The target was a carboxypeptidase regulatory-like domain-containing protein from a Planctomycetaceae bacterium.

Target sequence: MRRILNVTMLASGLLFLSLGCEPPSNAPELGEVTGVVTLDGEPLTDATVQFDPDSAIRSQGQTDKSGRYELLYQGKVKGAVLGRHIVMISKISEDSRYGHHEFLPERYWREPTLRREVKAGKNVINLELTSDPSPDSE

Starting nanobody, numbered sequentially along the chain: QVQLVESGGGLVRPGGSLRLSCAASGSISSFPVLGWYRQAPGKQRELVARIIGESSTNYADSVKGRFTISRDNAKNAVYLQMNSLKPEDTAVYYCNAYNPFNRSDDYWGQGTQVTVSS

Structure prediction before any mutation:
Amino acid sequence: MRRILNVTMLASGLLFLSLGCEPPSNAPELGEVTGVVTLDGEPLTDATVQFDPDSAIRSQGQTDKSGRYELLYQGKVKGAVLGRHIVMISKISEDSRYGHHEFLPERYWREPTLRREVKAGKNVINLELTSDPSPDSE
Amino acid sequence: QVQLVESGGGLVRPGGSLRLSCAASGSISSFPVLGWYRQAPGKQRELVARIIGESSTNYADSVKGRFTISRDNAKNAVYLQMNSLKPEDTAVYYCNAYNPFNRSDDYWGQGTQVTVSS
Repeated sequence: MRRILNVTMLASGLLFLSLGCEPPSNAPELGEVTGVVTLDGEPLTDATVQFDPDSAIRSQGQTDKSGRYELLYQGKVKGAVLGRHIVMISKISEDSRYGHHEFLPERYWREPTLRREVKAGKNVINLELTSDPSPDSE
Repeated sequence: QVQLVESGGGLVRPGGSLRLSCAASGSISSFPVLGWYRQAPGKQRELVARIIGESSTNYADSVKGRFTISRDNAKNAVYLQMNSLKPEDTAVYYCNAYNPFNRSDDYWGQGTQVTVSS
């Protein structure tokens, strides 16, 4: 019995060696991003916040019942790549009788105008949206 | 609900041209961002070009002046015209779209291989 267990352990070790062919690339440096989204001064709940950088894959998060969000890169790692981002916010109606409808003005999701920079370390980025056709909601 | 299918990849000599197409199974007229990404072996996926809204475009510095992104809402298609191709452009090219009606992840195509070689 003891000799059989040792052979099994050695075979498992060899299996790990066959999986060691990962690409030699650096992950991008990320800055952590959190904040609060408001619409006309009220917390915007259950909305998607998307930070779309000029060079790499976007990060996104969902606002909670207090309007707070945290960005995840590739759905797993806290943060977003450093540098400039186009910021999009969308909130979709979930009423299946009327289909899916975008809740926010088009300047936040169809024709996004918000820009933010992500720096190394922690970033607190609040997004103060308006429902009026105002050109600036920062 | 939207499926993206890339086509037009292949083998081309340096200095040549290719036109990539991305066909969508549904309407793209309301999509805020459509784009092309690429991934070479051993590298991370990178942005090549995107259209923001109807006409605002961004390009990676390495492709400016050589590549042109366009959208055709009537055909539900996104294009990438690639001119003056270089060996460094060799990669799998992916179409990407954000759909505000679906709260899941971004939509990605399966990719199309572009190989620039003598």

Every structure and every verdict on binding here came from computation, not measurement.

## Mutant 1: N96E

N96, in the nanobody's CDR3, hydrogen-bonded to the target's R58. Changing it to glutamate was expected to reduce affinity greatly. The mutant could not be placed reliably on the target, so no contacts explained why an acid beside an arginine fared so badly. The starting design remained the parent sequence.

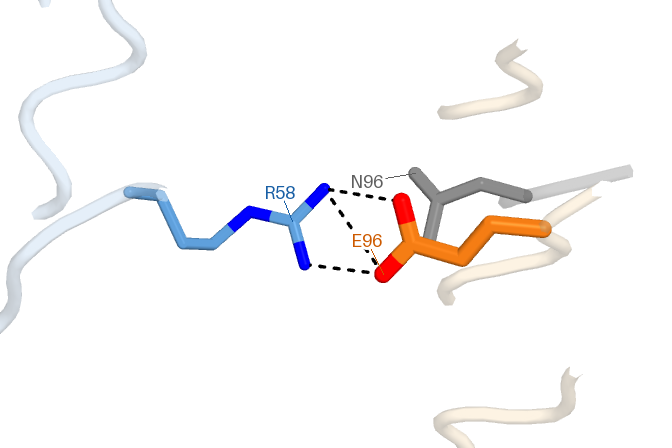
N96E beside target R58, with the old side chain gray, the new one orange and the target's residues blue. The close-ups each come from a single predicted structure, whose polar contacts are dashed; the description keeps to bonds found in a majority of the models.

## Mutant 2: S104G

Further along CDR3, S104 had no consistent partner. With glycine there, predicted affinity rose. G104 only grazed the target's T48 and Q60, and the binder's F101 left target H100. Glycine probably gave the loop room or flexibility to settle against the surface. S104G joined the parent sequence.

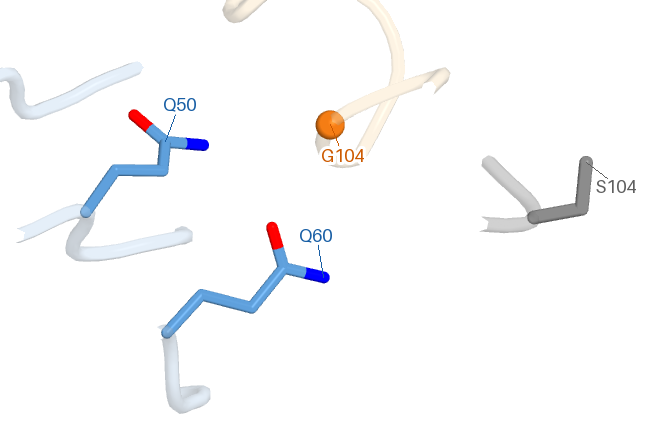
S104G near target Q50 and Q60, with the old binder laid onto the new pose.

## Mutant 3: R103I

Next door, R103 formed a salt bridge with the target's D46. The isoleucine mutant was predicted to bind more weakly and was dropped. I103 lay against target G61 and Q62, and contacts shifted elsewhere, with the binder's W108 leaving target I57. A branched hydrocarbon may have been a poor match for this polar patch.

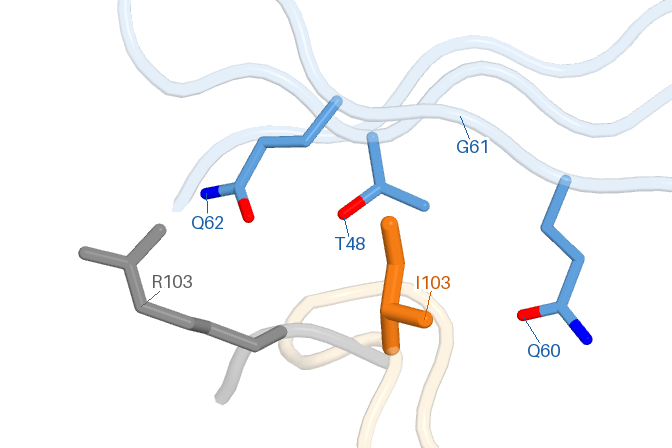
R103I with target T48, Q60, G61 and Q62, the old binder overlaid on the new pose.

## Mutant 4: N58Y and G104A

Two mutations came together here: N58Y in CDR2, where asparagine brushed the target's I86, and G104A, where glycine skimmed target T48 and Q60. The modelled interface deteriorated sharply, leaving no credible binding position, and neither was kept. Added bulk at either site could have been responsible.

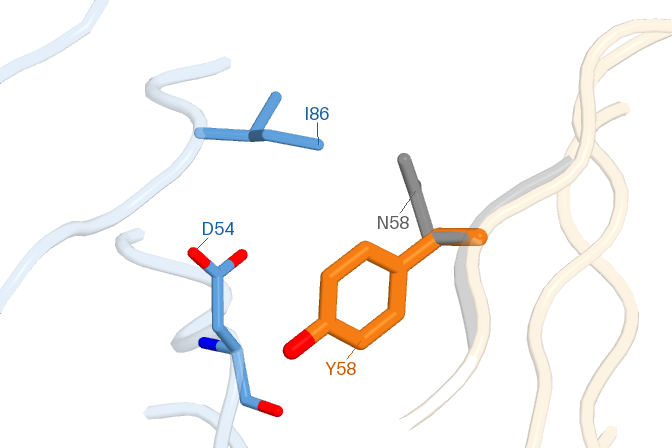
N58Y near target D54 and I86, with the mutant laid onto the earlier design's pose.

## Mutant 5: F101H

In the parent sequence, CDR3's F101 rested against the target's H101 and E102. Histidine in its place was expected to enhance affinity. The new ring met target I92, E102 and W109 and hydrogen-bonded to E102, while the binder's R103 reached target Q62. Histidine likely suited this mixed surface because it offers both a flat ring and polar nitrogens. The mutation was carried forward.

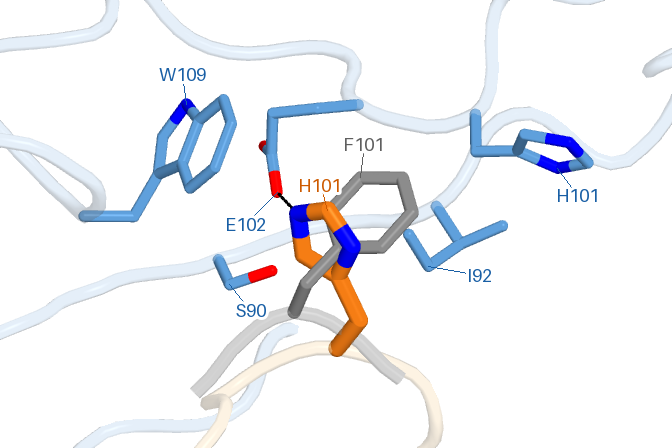
F101H among target S90, I92, H101, E102 and W109.

## Mutant 6: V33D

V33, in CDR1, sat against the target's M88. When it became aspartate, predicted affinity fell steeply. D33 made a salt bridge to target R58, but gave up M88 and lay close to the negative target D52. The binder's R50 also lost its bonds to target P53 and D54. Repulsion and lost hydrophobic contact probably outweighed the new bridge, and valine stayed.

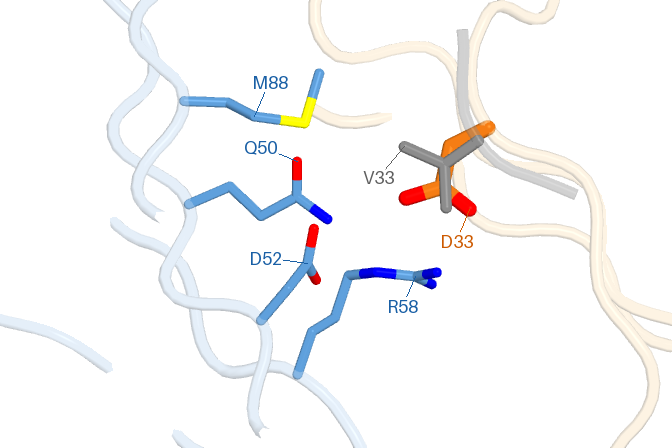
V33D with target Q50, D52, R58 and M88.

## Mutant 7: N102F

N102 in CDR3 had no lasting contact with the target. Phenylalanine there was predicted to be tolerated, with no clear gain, and was not adopted. Its ring did lean on target I92 and H100, so extra contact alone was evidently not enough.

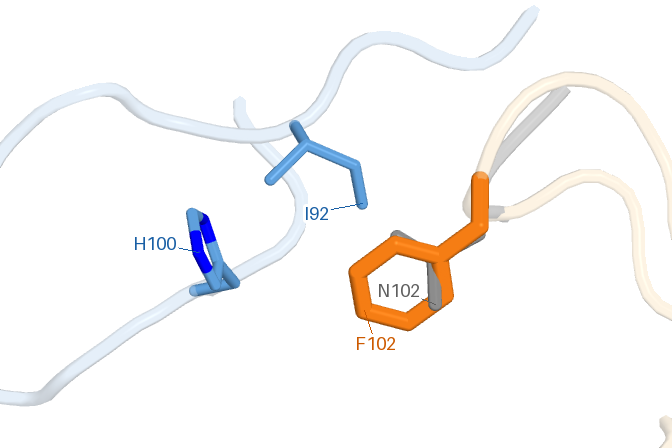
N102F beside target I92 and H100.

## Mutant 8: R50Y

CDR2's R50 lay against the target's D52, formed salt bridges with D52 and D54, and hydrogen-bonded to the backbone of P53. Tyrosine was predicted to be severely damaging, and no dependable complex emerged. A neutral, rigid ring presumably could not replace a long, positive side chain at this acidic patch. The parent sequence kept arginine.

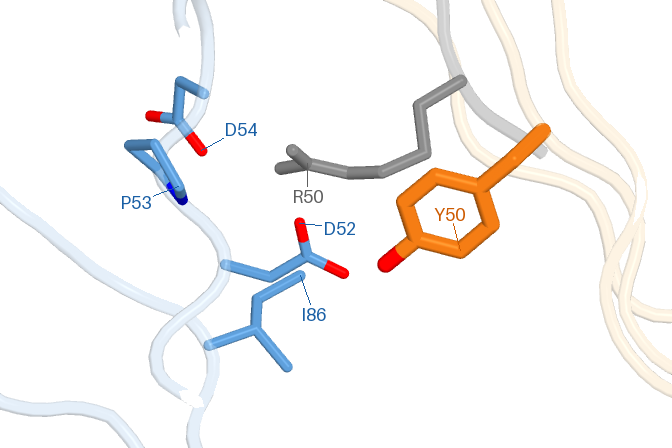
R50Y with target D52, P53, D54 and I86.

## Mutant 9: S29Y

S29 in CDR1 had no regular partner on the target. Replacing it with tyrosine left predicted affinity about the same. Y29 found no partner either, which may explain the indifference, although the binder's G53 gained a backbone hydrogen bond with target R110. The mutation was set aside.

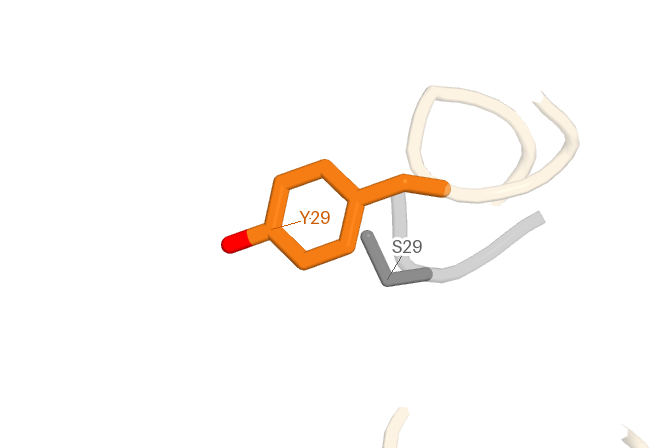
S29Y, with no target residue near enough to draw.

## Mutant 10: R50I

The binder's R50, still engaging target D52, P53 and D54, was now changed to isoleucine. This mutant was predicted to bind far more weakly and was discarded. It had no trustworthy placement but, like the tyrosine mutant, had probably suffered from leaving two aspartates without their positive partner.

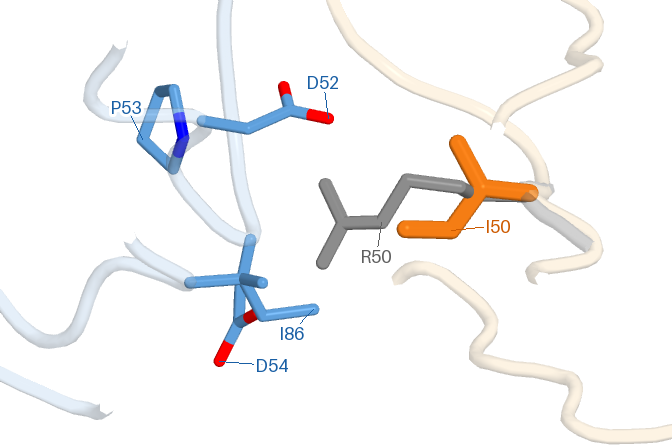
R50I near target D52, P53, D54 and I86, the mutant overlaid on the earlier design's pose.

## Mutant 11: R50K and R103G

Lysine replaced R50 at the same acidic patch, while glycine replaced R103, which touched the target's D46 and Q62. The modelled interface deteriorated, and the pair was dropped. K50 kept only the salt bridge to target D52, G103 bonded through its backbone to target Q62, and the binder's H101 lost its packing against target E102. Lysine may have supplied arginine's charge without its spread of hydrogen bonds, but the two mutations' effects could not be separated.

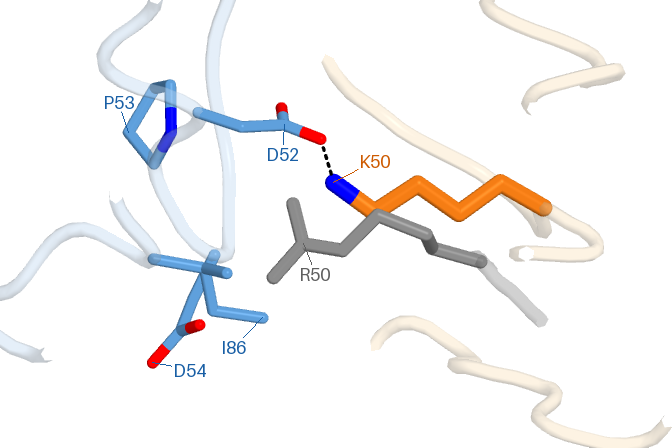
R50K with target D52, P53, D54 and I86.

## Mutant 12: G104E

The binder's G104, lightly touching target T48 and Q60, became glutamate. This was expected to reduce affinity. E104 found no stable partner, and the binder's R50 lost its bridge to target D54. The result fitted the idea that the loop preferred no side chain here, and glycine remained.

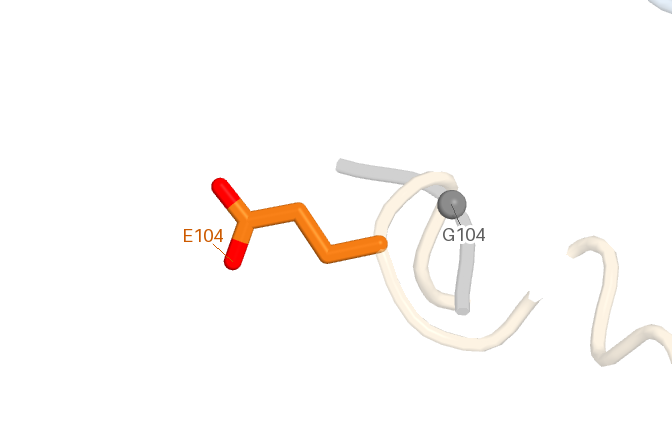
G104E, with the old binder laid onto the new pose and no target residue close enough to draw.

## Mutant 13: N96E

N96E returned, now in a parent sequence carrying S104G and F101H, where N96 still hydrogen-bonded to target R58. Again predicted affinity fell sharply, and the mutation was rejected. This time E96 did form a salt bridge with R58. However, that target arginine lost its bond to the binder's Y37 and lay near the binder's positive R50, while target D54 lost contacts with binder L47 and R50. One new ion pair seemed to have upset the surrounding network.

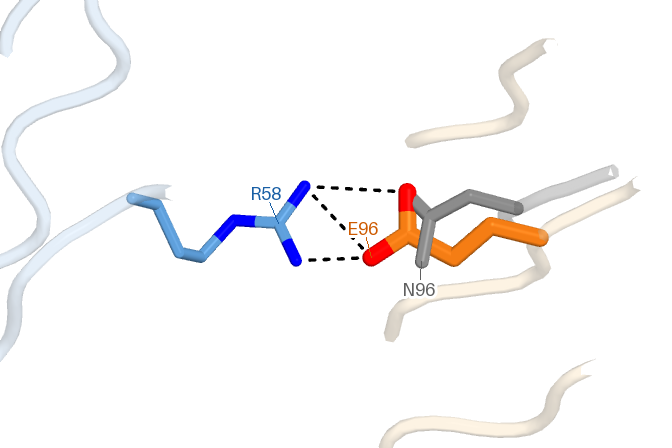
N96E beside target R58.

## Mutant 14: F31E

F31 in CDR1 made no persistent contact with the target. Glutamate there was predicted to be advantageous and entered the parent sequence. E31 formed a salt bridge with target R110, and the binder's Y98 and N102 gained hydrogen bonds to target D52 and Q50, respectively. Turning an idle ring into a complementary charge apparently more than repaid the losses: the bonds from binder Y37 and N96 to target R58, and the bridge from binder R50 to target D54.

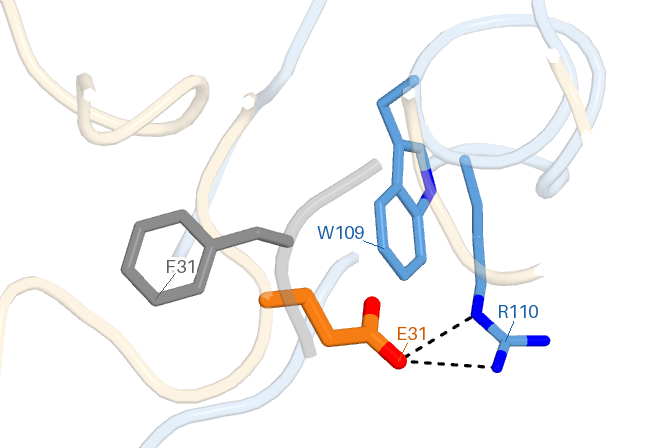
F31E beside target W109 and R110.

## Mutant 15: N102Q and R103S

In CDR3, glutamine replaced N102, whose backbone bonded to the target's Q50, and serine replaced R103, which now lay along target Q60, G61 and Q62. The modelled interface improved, and both were retained. Q102 only brushed target T48, Q50 and Q60, while S103 hydrogen-bonded to target Q62. A small polar group may have suited this glutamine-rich strand, though neither mutation could take the credit alone.

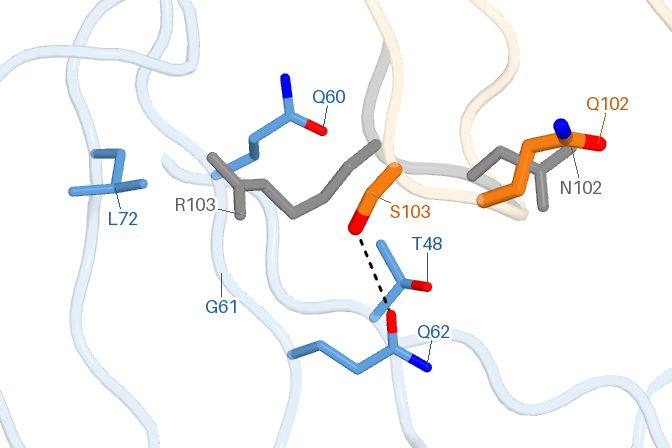
N102Q and R103S with target T48, Q60, G61, Q62 and L72.

## Mutant 16: V33H

The binder's V33, still against target M88, was changed to histidine. The mutant was predicted to bind much more weakly and went no further. H33 touched target M88 and P112 and bonded to the backbone of W109, but the nanobody shifted and its E31 lost the bridge to target R110. The larger ring probably fitted only by displacing the binder.

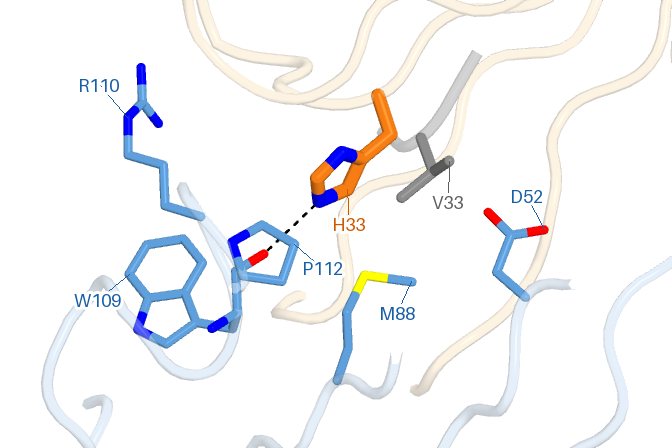
V33H among target D52, M88, W109, R110 and P112.

## Mutant 17: V33L

Leucine, one carbon larger, then replaced the same valine facing target M88. It was expected to reduce affinity drastically. L33 kept that contact, yet the nanobody moved again, separating its E31, I52 and N58 from target R110, M88 and I86, respectively. Size and shape appeared to matter here as well as hydrophobicity, and valine stayed.

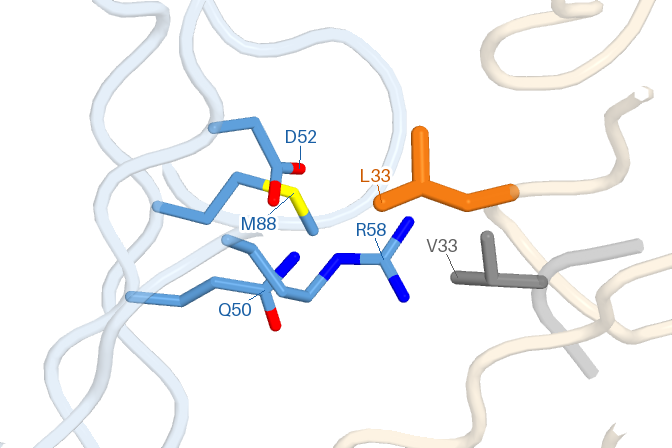
V33L with target Q50, D52, R58 and M88.

## Mutant 18: D105S

D105 in CDR3 made only glancing contact with the target's R58. With serine, the modelled interface was essentially unchanged. S105 touched R58 just as lightly, suggesting that the charge had contributed little. The parent sequence stood.

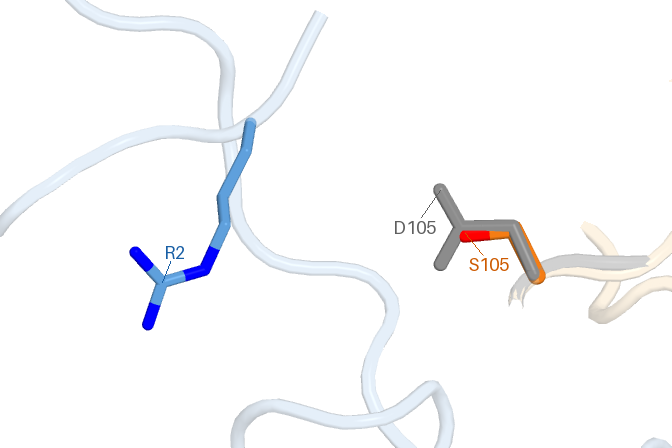
D105S with target R2.

## What the predictions favored

The best design was mutant 15, carrying F31E, F101H, N102Q, R103S and S104G. Its interface was modelled with confidence, and it was predicted to bind far more tightly than the starting nanobody.

Final sequence: QVQLVESGGGLVRPGGSLRLSCAASGSISSEPVLGWYRQAPGKQRELVARIIGESSTNYADSVKGRFTISRDNAKNAVYLQMNSLKPEDTAVYYCNAYNPHQSGDDYWGQGTQVTVSS

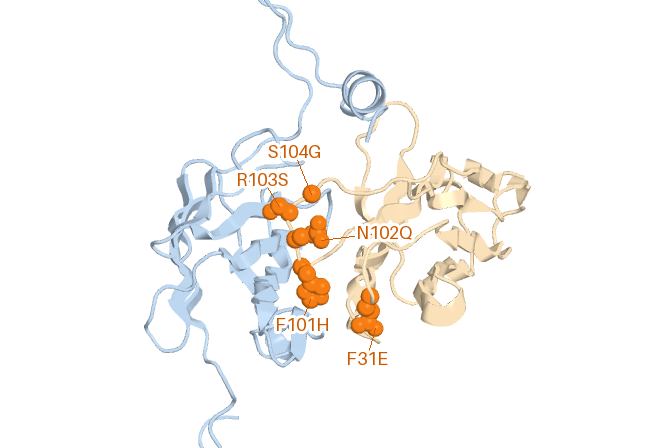
The final complex, with the target pale blue, the binder pale orange and side chains that differ from the start as orange spheres.

The predictions favored well-placed complementary charges: binder R50 against target D52, and binder E31 against target R110. They favored compact valine at binder position 33 against target M88, and histidine at 101, which hydrogen-bonded to target S90 and E102 while resting on I92 and W109. The following stretch of CDR3 did best with polar Q102 and S103, tested as a pair, and glycine at 104, whose backbone bonded to target R58 and Q60.

Several binder residues that were never mutated also carried the modelled interface. I52 met the target's hydrophobic I86, M88 and P112, Y98 bonded to target D52, and D106 paired with target R58. Framework residues Y37, L47 and W108 covered the target loop from D54 to I57.

The predictions argued against removing the binder's arginine at 50, putting bulk or charge at 33, placing glutamate at 96 or 104, and using isoleucine at 103. A new salt bridge was no guarantee of higher predicted affinity: it helped at the target's R110, but both acids that reached target R58 brought like charges together and fared far worse.